The target is a DUF2087 domain-containing protein from Bacillota, possibly one domain of a longer chain. Its binding site spans helices, strands and loops, and mixes acidic and basic side chains with a few aromatic ones.

Target sequence: MCRNFDDINKDDFLFNKDSRESIARFLDTHGKIKQLPSKKKLRYLVLSYLANKFVNDKDYTEKEVNSIIKDWHTFNDYFILRRELVEYKFIRRTRDGSRYWKE

Starting design, a 67-residue minibinder: MIKDLKELERAALRYMPKNLDGSVDIEDVFYDFFEKRVGRANASKYHALFYEKHKEELREMYRALNQ

Modelled complex:
């Protein structure tokens, strides 16, 4: 790994400029994710971009999380994106999935 | 096809009681279960179908086991 992803993710303003350029081909002209990258570093960056659509210090229901994800991608697979956001530790949830929040 | 999906669903339901002990999120309990049985390419789809269909039952069982 080139960097500690947790550190990079928490400095979003500076990282977003460079990360936005590196993931541009995975976004449509409206900034929606049109493809999830297969390479882990690029996938991390796309998921970080998606995570920035969530607000800190707010609890979300699963339905609200799904709605945000649906708004920001084009291939109608909110389930995999939600799972990836949790797996990459961008968001957390209760064991029963009743509450989600940004990590 | 449909027979295989129903058998996979029944197997997942039998797997539930042994694996909702609070050590992992209820959604995540089943990913490895499906990956081993339908392969990585299909695992997310079948996992999602199962979870969306049964999530309230899974939540009820989880809460009963972990009160």
């Amino acid at each position: 790994m080139c960097r500690n992803f947790d550190d990079i993710n928490k400095d979003d303003f500076l990282f977003n400029k460079d990360s936005r350029e590196s993931i541009a081909r995975f976004l449509d002209t409206h900034g929606k994710i049109k493809q999830l990258p297969s390479k882990k570093k690029l996938r991390y960056l796309v998921l970080s971009y998606l995570a920035n659509k969530f607000v800190n210090d707010k609890d979300y229901t699963e339905k609200e999380v799904n709605s945000i994800i649906k708004d920001w991608h084009t291939f109608n697979d909110y389930f995999i994106l939600r799972r990836e956001l949790v797996e990459y530790k961008f968001i957390r949830r209760t064991r029963d999935g009743s509450r989600y929040w940004k990590e | 096809m449909i027979k295989d999906l129903k058998e996979l669903e029944r197997a997942a339901l039998r797997y539930m009681p042994k694996n909702l002990d609070g050590s992992v999120d209820i959604e995540d309990v089943f990913y490895d279960f499906f990956e081993k049985r339908v392969g990585r390419a299909n695992a997310s789809k079948y996992h999602a179908l199962f979870y969306e269909k049964h999530k309230e039952e899974l939540r009820e069982m989880y809460r009963a086991l972990n009160q």

Every structure and outcome here is a computational prediction, with no experimental measurement behind it. Each step edits the working design, the best version so far, and only improvements carry forward.

## Step 1: Glu27 and Tyr31

Q: Is binding lower or higher after changing glutamate 27 to aspartate and tyrosine 31 to phenylalanine?

A: It is predicted to be lower. Binder Glu27 forms salt bridges with target Arg82 and Arg93 and hydrogen-bonds to target Tyr100, while binder Tyr31 rests against target Arg83. The variant cannot be placed reliably, so the cause is unclear.

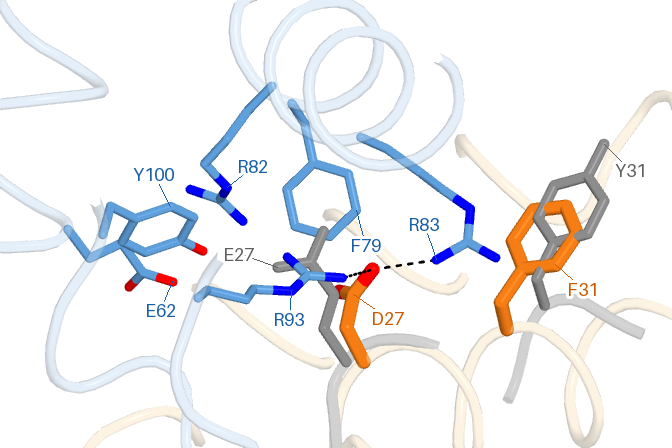
Glutamate 27 to aspartate and tyrosine 31 to phenylalanine near target Arg82, Arg83 and Arg93, with old side chains gray, new ones orange and target residues blue. The close-ups each come from a single predicted structure, whose polar contacts are dashed; only those that persist from model to model count as bonds in the text.

## Step 2: Asp25 and Ala48

Q: Does changing aspartate 25 to glutamate and alanine 48 to serine leave binding unchanged?

A: No, predicted binding goes down. Asp25, in a binder loop, pairs with target Arg93 and Arg95, and binder Ala48 touches target Phe79. A longer acid or a hydroxyl beside the ring may fit poorly, but there is no trustworthy structure to check.

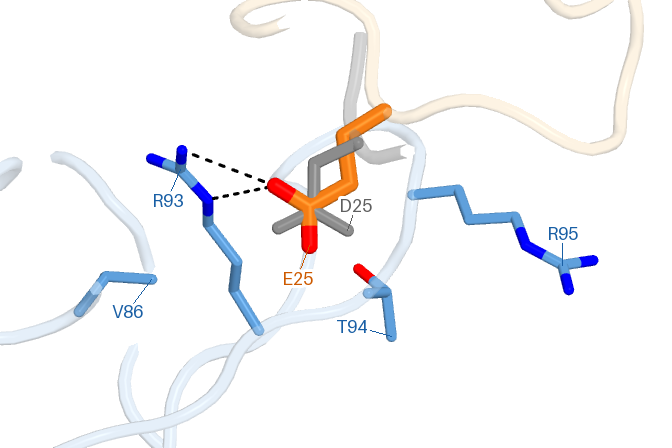
Aspartate 25 to glutamate near target Arg93 and Arg95.

## Step 3: Ile26 and Arg59

Q: If isoleucine 26 to leucine and arginine 59 to isoleucine were the only edits, would binding remain the same?

A: No, it would be expected to fall sharply. Binder Arg59 pairs with target Glu62 and hydrogen-bonds to the target backbone at Asp96 and Gly97. An isoleucine side chain can do neither, a plausible cost, though the variant's placement is uncertain.

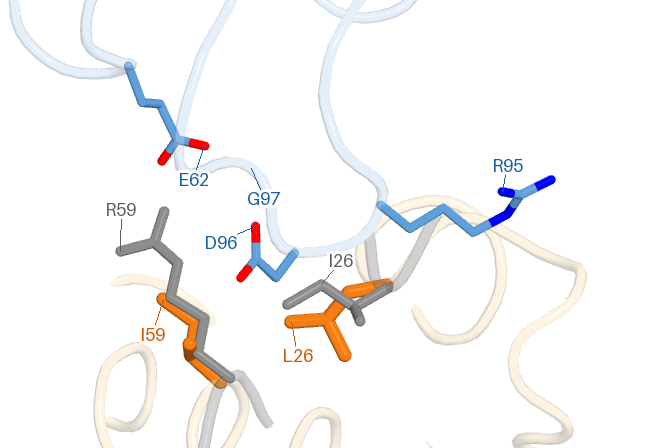
Arginine 59 to isoleucine and isoleucine 26 to leucine near target Glu62, Arg95 and Asp96.

## Step 4: Ala48 and Glu52

Q: Is binding lower or higher after changing alanine 48 to tryptophan and glutamate 52 to leucine?

A: Much lower, by prediction. Leucine removes a negative charge near target Glu62, but tryptophan may crowd target Phe79, where a methyl group sufficed. No dependable pose emerges to confirm this.

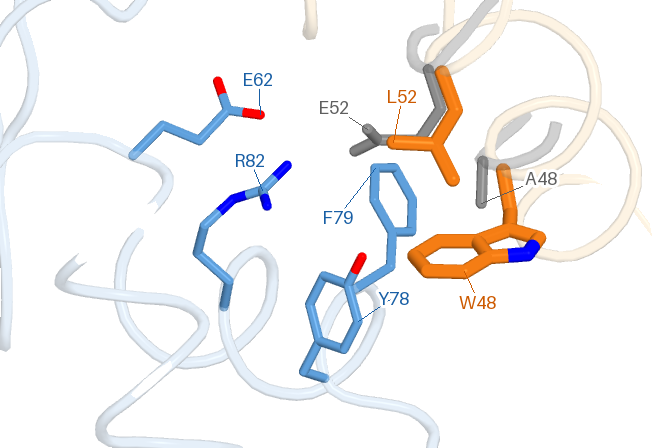
Alanine 48 to tryptophan and glutamate 52 to leucine near target Glu62, Tyr78 and Phe79.

## Step 5: Ile26

Q: Does isoleucine 26 to lysine leave binding unchanged?

A: No, computed binding drops steeply. Binder Ile26 shares a backbone hydrogen bond with target Arg95 and lies against target Asp96. Lysine might seem to suit that acid, yet the complex becomes uncertain. Perhaps a hydrophobic side chain helps hold this backbone in place.

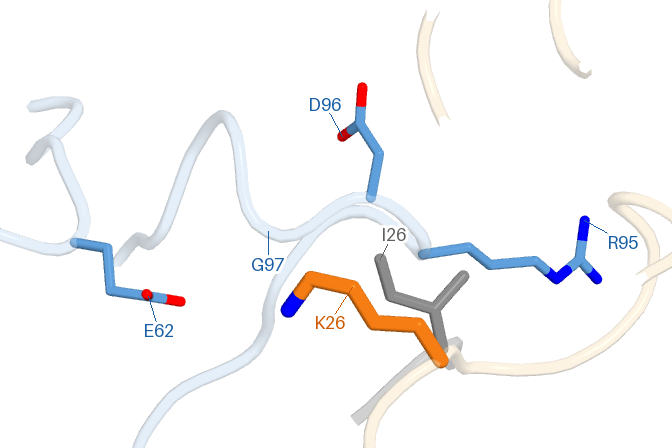
Isoleucine 26 to lysine near target Arg95 and Asp96.

## Step 6: Ile26 and Arg63

Q: With only isoleucine 26 to leucine and arginine 63 to tryptophan, would binding remain the same?

A: No, it is predicted to decrease. Leucine keeps isoleucine's contacts. Tryptophan replaces a salt bridge to target Asp96 with a hydrogen bond, and binder Arg59 stops leaning on that aspartate. The lost charge pair is the likelier cause.

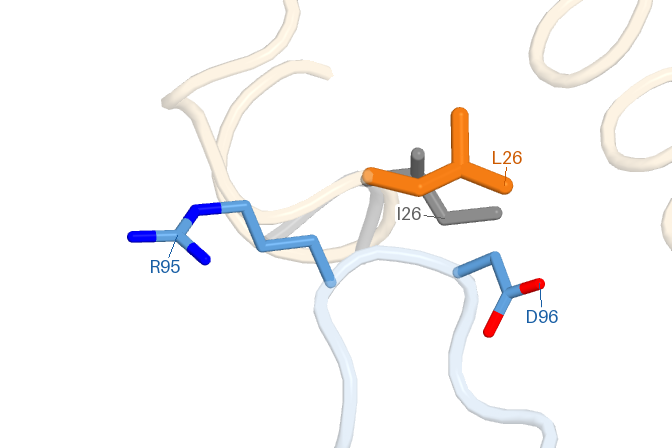
Isoleucine 26 to leucine near target Arg95 and Asp96.

## Step 7: Glu27 and Tyr51

Q: Is binding lower or higher after changing glutamate 27 to aspartate and tyrosine 51 to glutamate?

A: Predicted binding is higher, and both edits enter the working design. Binder Asp27 keeps the salt bridges to target Arg82 and Arg93 but loses target Tyr100 and Phe79. Binder position 51 trades contacts with target Glu62 and Phe79 for a hydrogen bond to target Tyr78 and a salt bridge to Arg82.

These gains may outweigh placing another acid near target Glu62. Asp27 also appears in step 1, which hints that Glu51 makes the difference, but neither edit is tested alone.

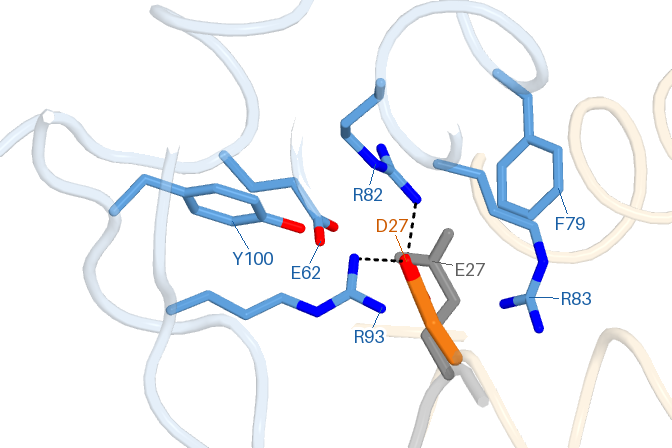
Glutamate 27 to aspartate near target Arg82, Arg93 and Tyr100.

## Step 8: His47

Q: Does histidine 47 to isoleucine leave binding unchanged?

A: No, modelled binding rises greatly, and Ile47 is kept. From the binder's third helix, both side chains touch target Phe79, but a hydrocarbon probably suits that nonpolar ring better than polar histidine does. Binder Asp27, Lys45 and Glu51 also settle against target Phe79, Asp77 and Tyr78, respectively.

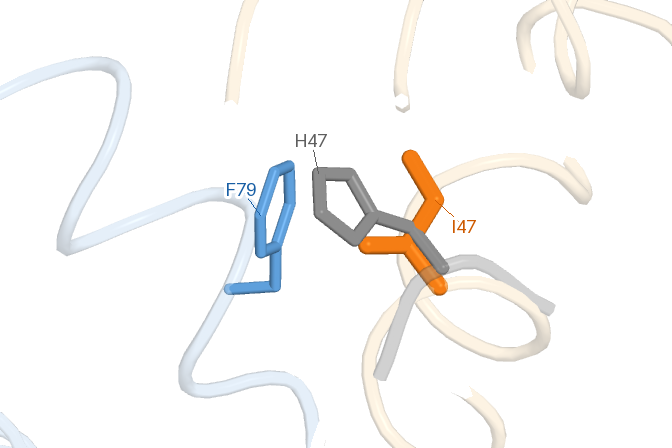
Histidine 47 to isoleucine beside target Phe79.

## Step 9: Ser44 and Lys55

Q: If serine 44 to phenylalanine and lysine 55 to histidine were the only differences, would binding hold steady?

A: No, the prediction is a large decrease. Binder Ser44 hydrogen-bonds to target Asp77, and binder Lys55 pairs with target Glu62. Phenylalanine lacks the hydroxyl and histidine is mostly uncharged, so both links may fail, though the new arrangement is unresolved.

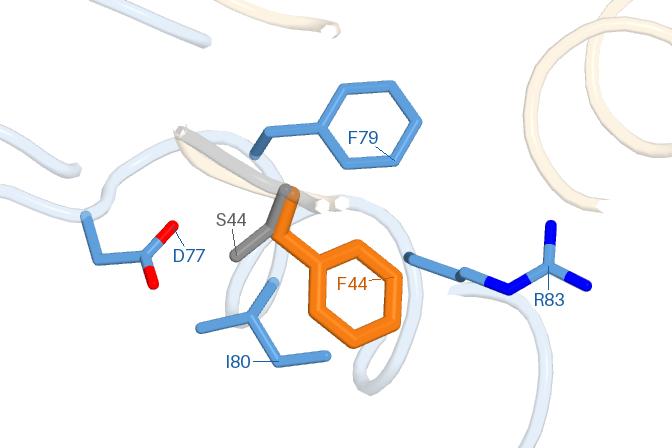
Serine 44 to phenylalanine, overlaid on the earlier design's pose, near target Asp77, Phe79 and Ile80.

## Step 10: Asp28 and Lys55

Q: Is binding lower or higher after changing aspartate 28 to lysine and lysine 55 to asparagine?

A: It is computed to be far lower. The first edit reverses a charge paired with target Arg83, and the second removes one paired with target Glu62. Either could explain why the binder finds no convincing position.

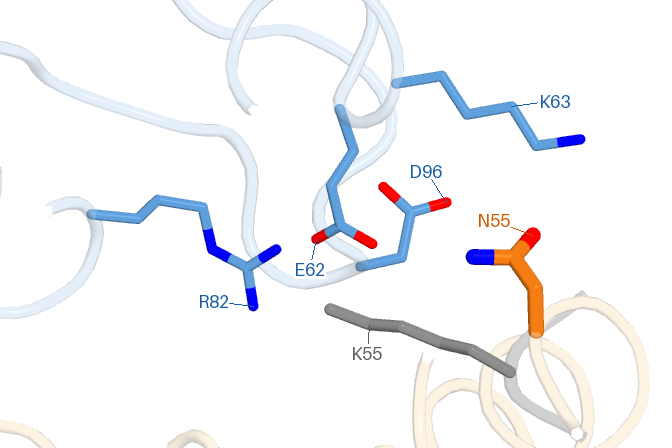
Lysine 55 to asparagine near target Glu62 and Arg82.

## Step 11: Asp25 and Lys55

Q: Does changing aspartate 25 to serine and lysine 55 to isoleucine leave binding unchanged?

A: No, predicted binding falls a long way. Serine touches target Arg95 and isoleucine only grazes target Glu62. The salt bridges to target Arg93 and Glu62 are gone, and neutral contact appears to be a poor substitute.

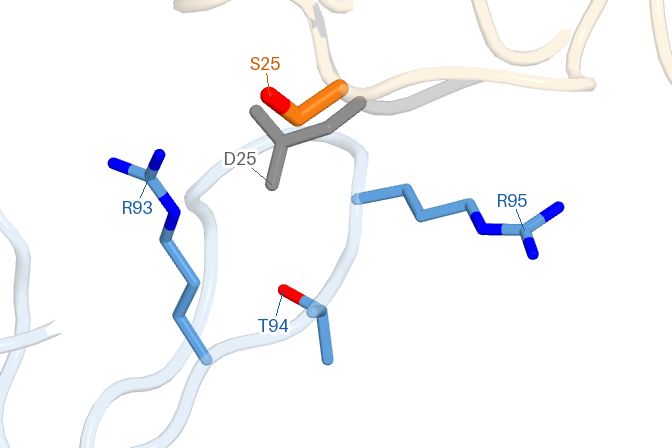
Aspartate 25 to serine near target Arg93 and Arg95.

## Step 12: Asp25 and Asp27

Q: With just aspartate 25 to serine and aspartate 27 to serine, would binding remain the same?

A: No, a steep decrease is expected. Both acids pair with target Arg93, and binder Asp27 also engages target Arg82. The variant's pose is unreliable, plausibly because serines cannot balance those positive charges.

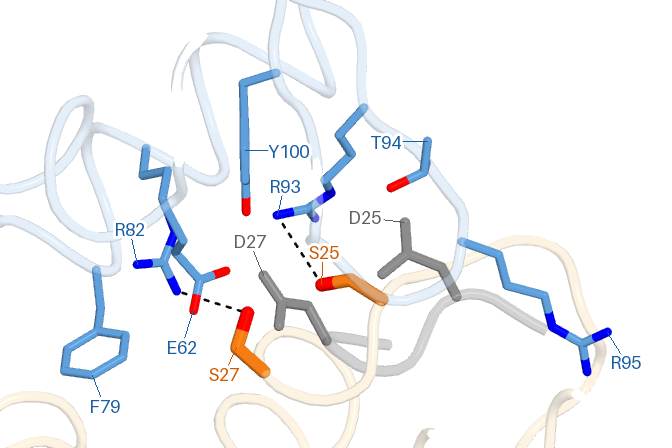
Aspartates 25 and 27 to serine near target Arg82, Arg93 and Arg95.

## Step 13: Asp25

Q: Is binding lower or higher after aspartate 25 to alanine?

A: Far lower, in the prediction. Alanine meets target Arg95 but cannot pair with target Arg93, and a salt bridge from binder Glu52 to target Lys70 also disappears. This single edit shows that Asp25 matters in its own right, probably through its charge.

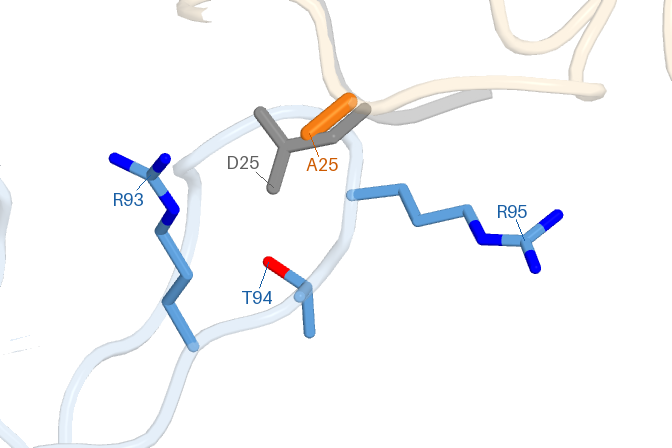
Aspartate 25 to alanine near target Arg93 and Arg95.

## Step 14: Lys45 and Arg59

Q: Does changing lysine 45 to tyrosine and arginine 59 to glycine leave binding unchanged?

A: No, computed binding goes down. Tyrosine only brushes target Asp77, where lysine rested. Glycine gives up arginine's salt bridge to target Glu62 and its hydrogen bond to the backbone of target Asp96, which looks like the greater loss.

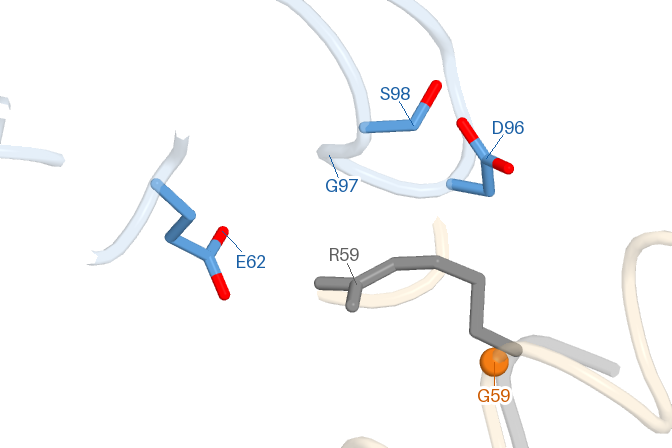
Arginine 59 to glycine near target Glu62, Asp96 and Gly97.

## Step 15: Ala48 and Arg59

Q: If alanine 48 to tyrosine and arginine 59 to tyrosine were the only edits, would binding stay the same?

A: No, it is predicted to decrease greatly. A ring at binder position 48 may crowd target Tyr78, while position 59 loses its charge pairing with target Glu62. Without a credible structure, both remain guesses.

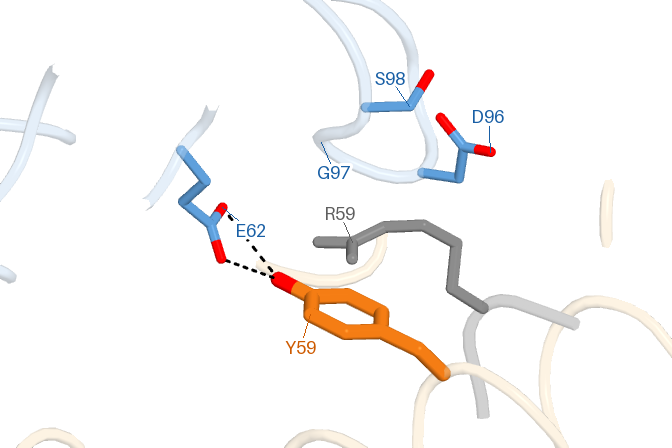
Arginine 59 to tyrosine near target Glu62 and Asp96.

## Step 16: Ala48

Q: Is binding lower or higher after alanine 48 to isoleucine?

A: Neither; predicted binding is essentially the same, so alanine stays. Isoleucine extends the contact from target Tyr78 to Asp77 and Phe79, but binder Ser44, Lys45 and Glu51 each lose some packing. The gains and losses seem to cancel.

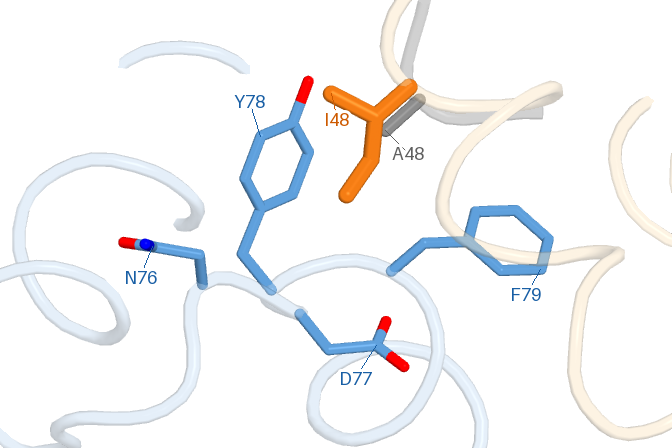
Alanine 48 to isoleucine near target Asp77, Tyr78 and Phe79.

## Step 17: Phe30 and Ala48

Q: Does changing phenylalanine 30 to methionine and alanine 48 to glutamine leave binding unchanged?

A: No, modelled binding goes up, and both edits are kept. Glutamine touches the same residues as isoleucine in step 16, and its amide also hydrogen-bonds to the target backbone at Asn76, Tyr78 and Phe79. Binder Met30 just grazes target Phe79, whereas Phe30 has no lasting target contact. Glutamine seems the likelier contributor, though methionine may help too.

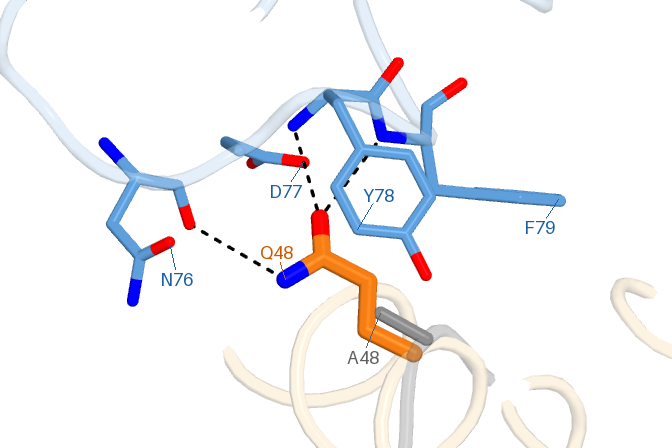
Alanine 48 to glutamine near target Asn76, Asp77, Tyr78 and Phe79.

## The resulting design

The best design overall carries Asp27, Met30, Ile47, Gln48 and Glu51. It is predicted to bind far better than the start, with a confidently modelled interface.

Final sequence: MIKDLKELERAALRYMPKNLDGSVDIDDVMYDFFEKRVGRANASKYIQLFEEKHKEELREMYRALNQ

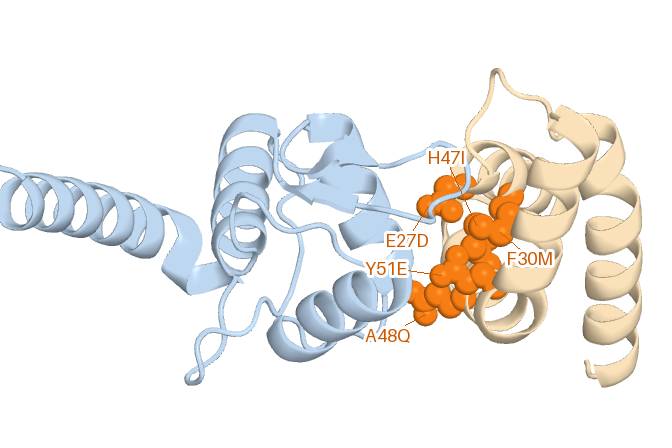
The whole final complex, with the target pale blue, the binder pale orange and side chains that differ from the start as orange spheres.

## What this target wants

The predictions favor acids facing the target's arginines: binder Asp25 and Asp27 at Arg93, Asp27 and Glu51 at Arg82, and Asp28 at Arg83. They also favor bases facing its acids, with binder Lys55 and Arg59 at Glu62, and Arg63 at Asp96.

Target Phe79 is best served by a hydrophobic partner such as binder Ile47. Beside it, the favored arrangement has a small serine at binder position 44 and a glutamine at 48 that reaches the target backbone. Binder position 26, whose backbone bonds to target Arg95, appears to need a hydrophobic side chain.

The clearest things to avoid are alanine at binder position 25 and lysine at 26, each tested alone. Paired edits also argue against aromatic rings at 44 or 48, and against giving up the charges at 27, 28, 55, 59 or 63.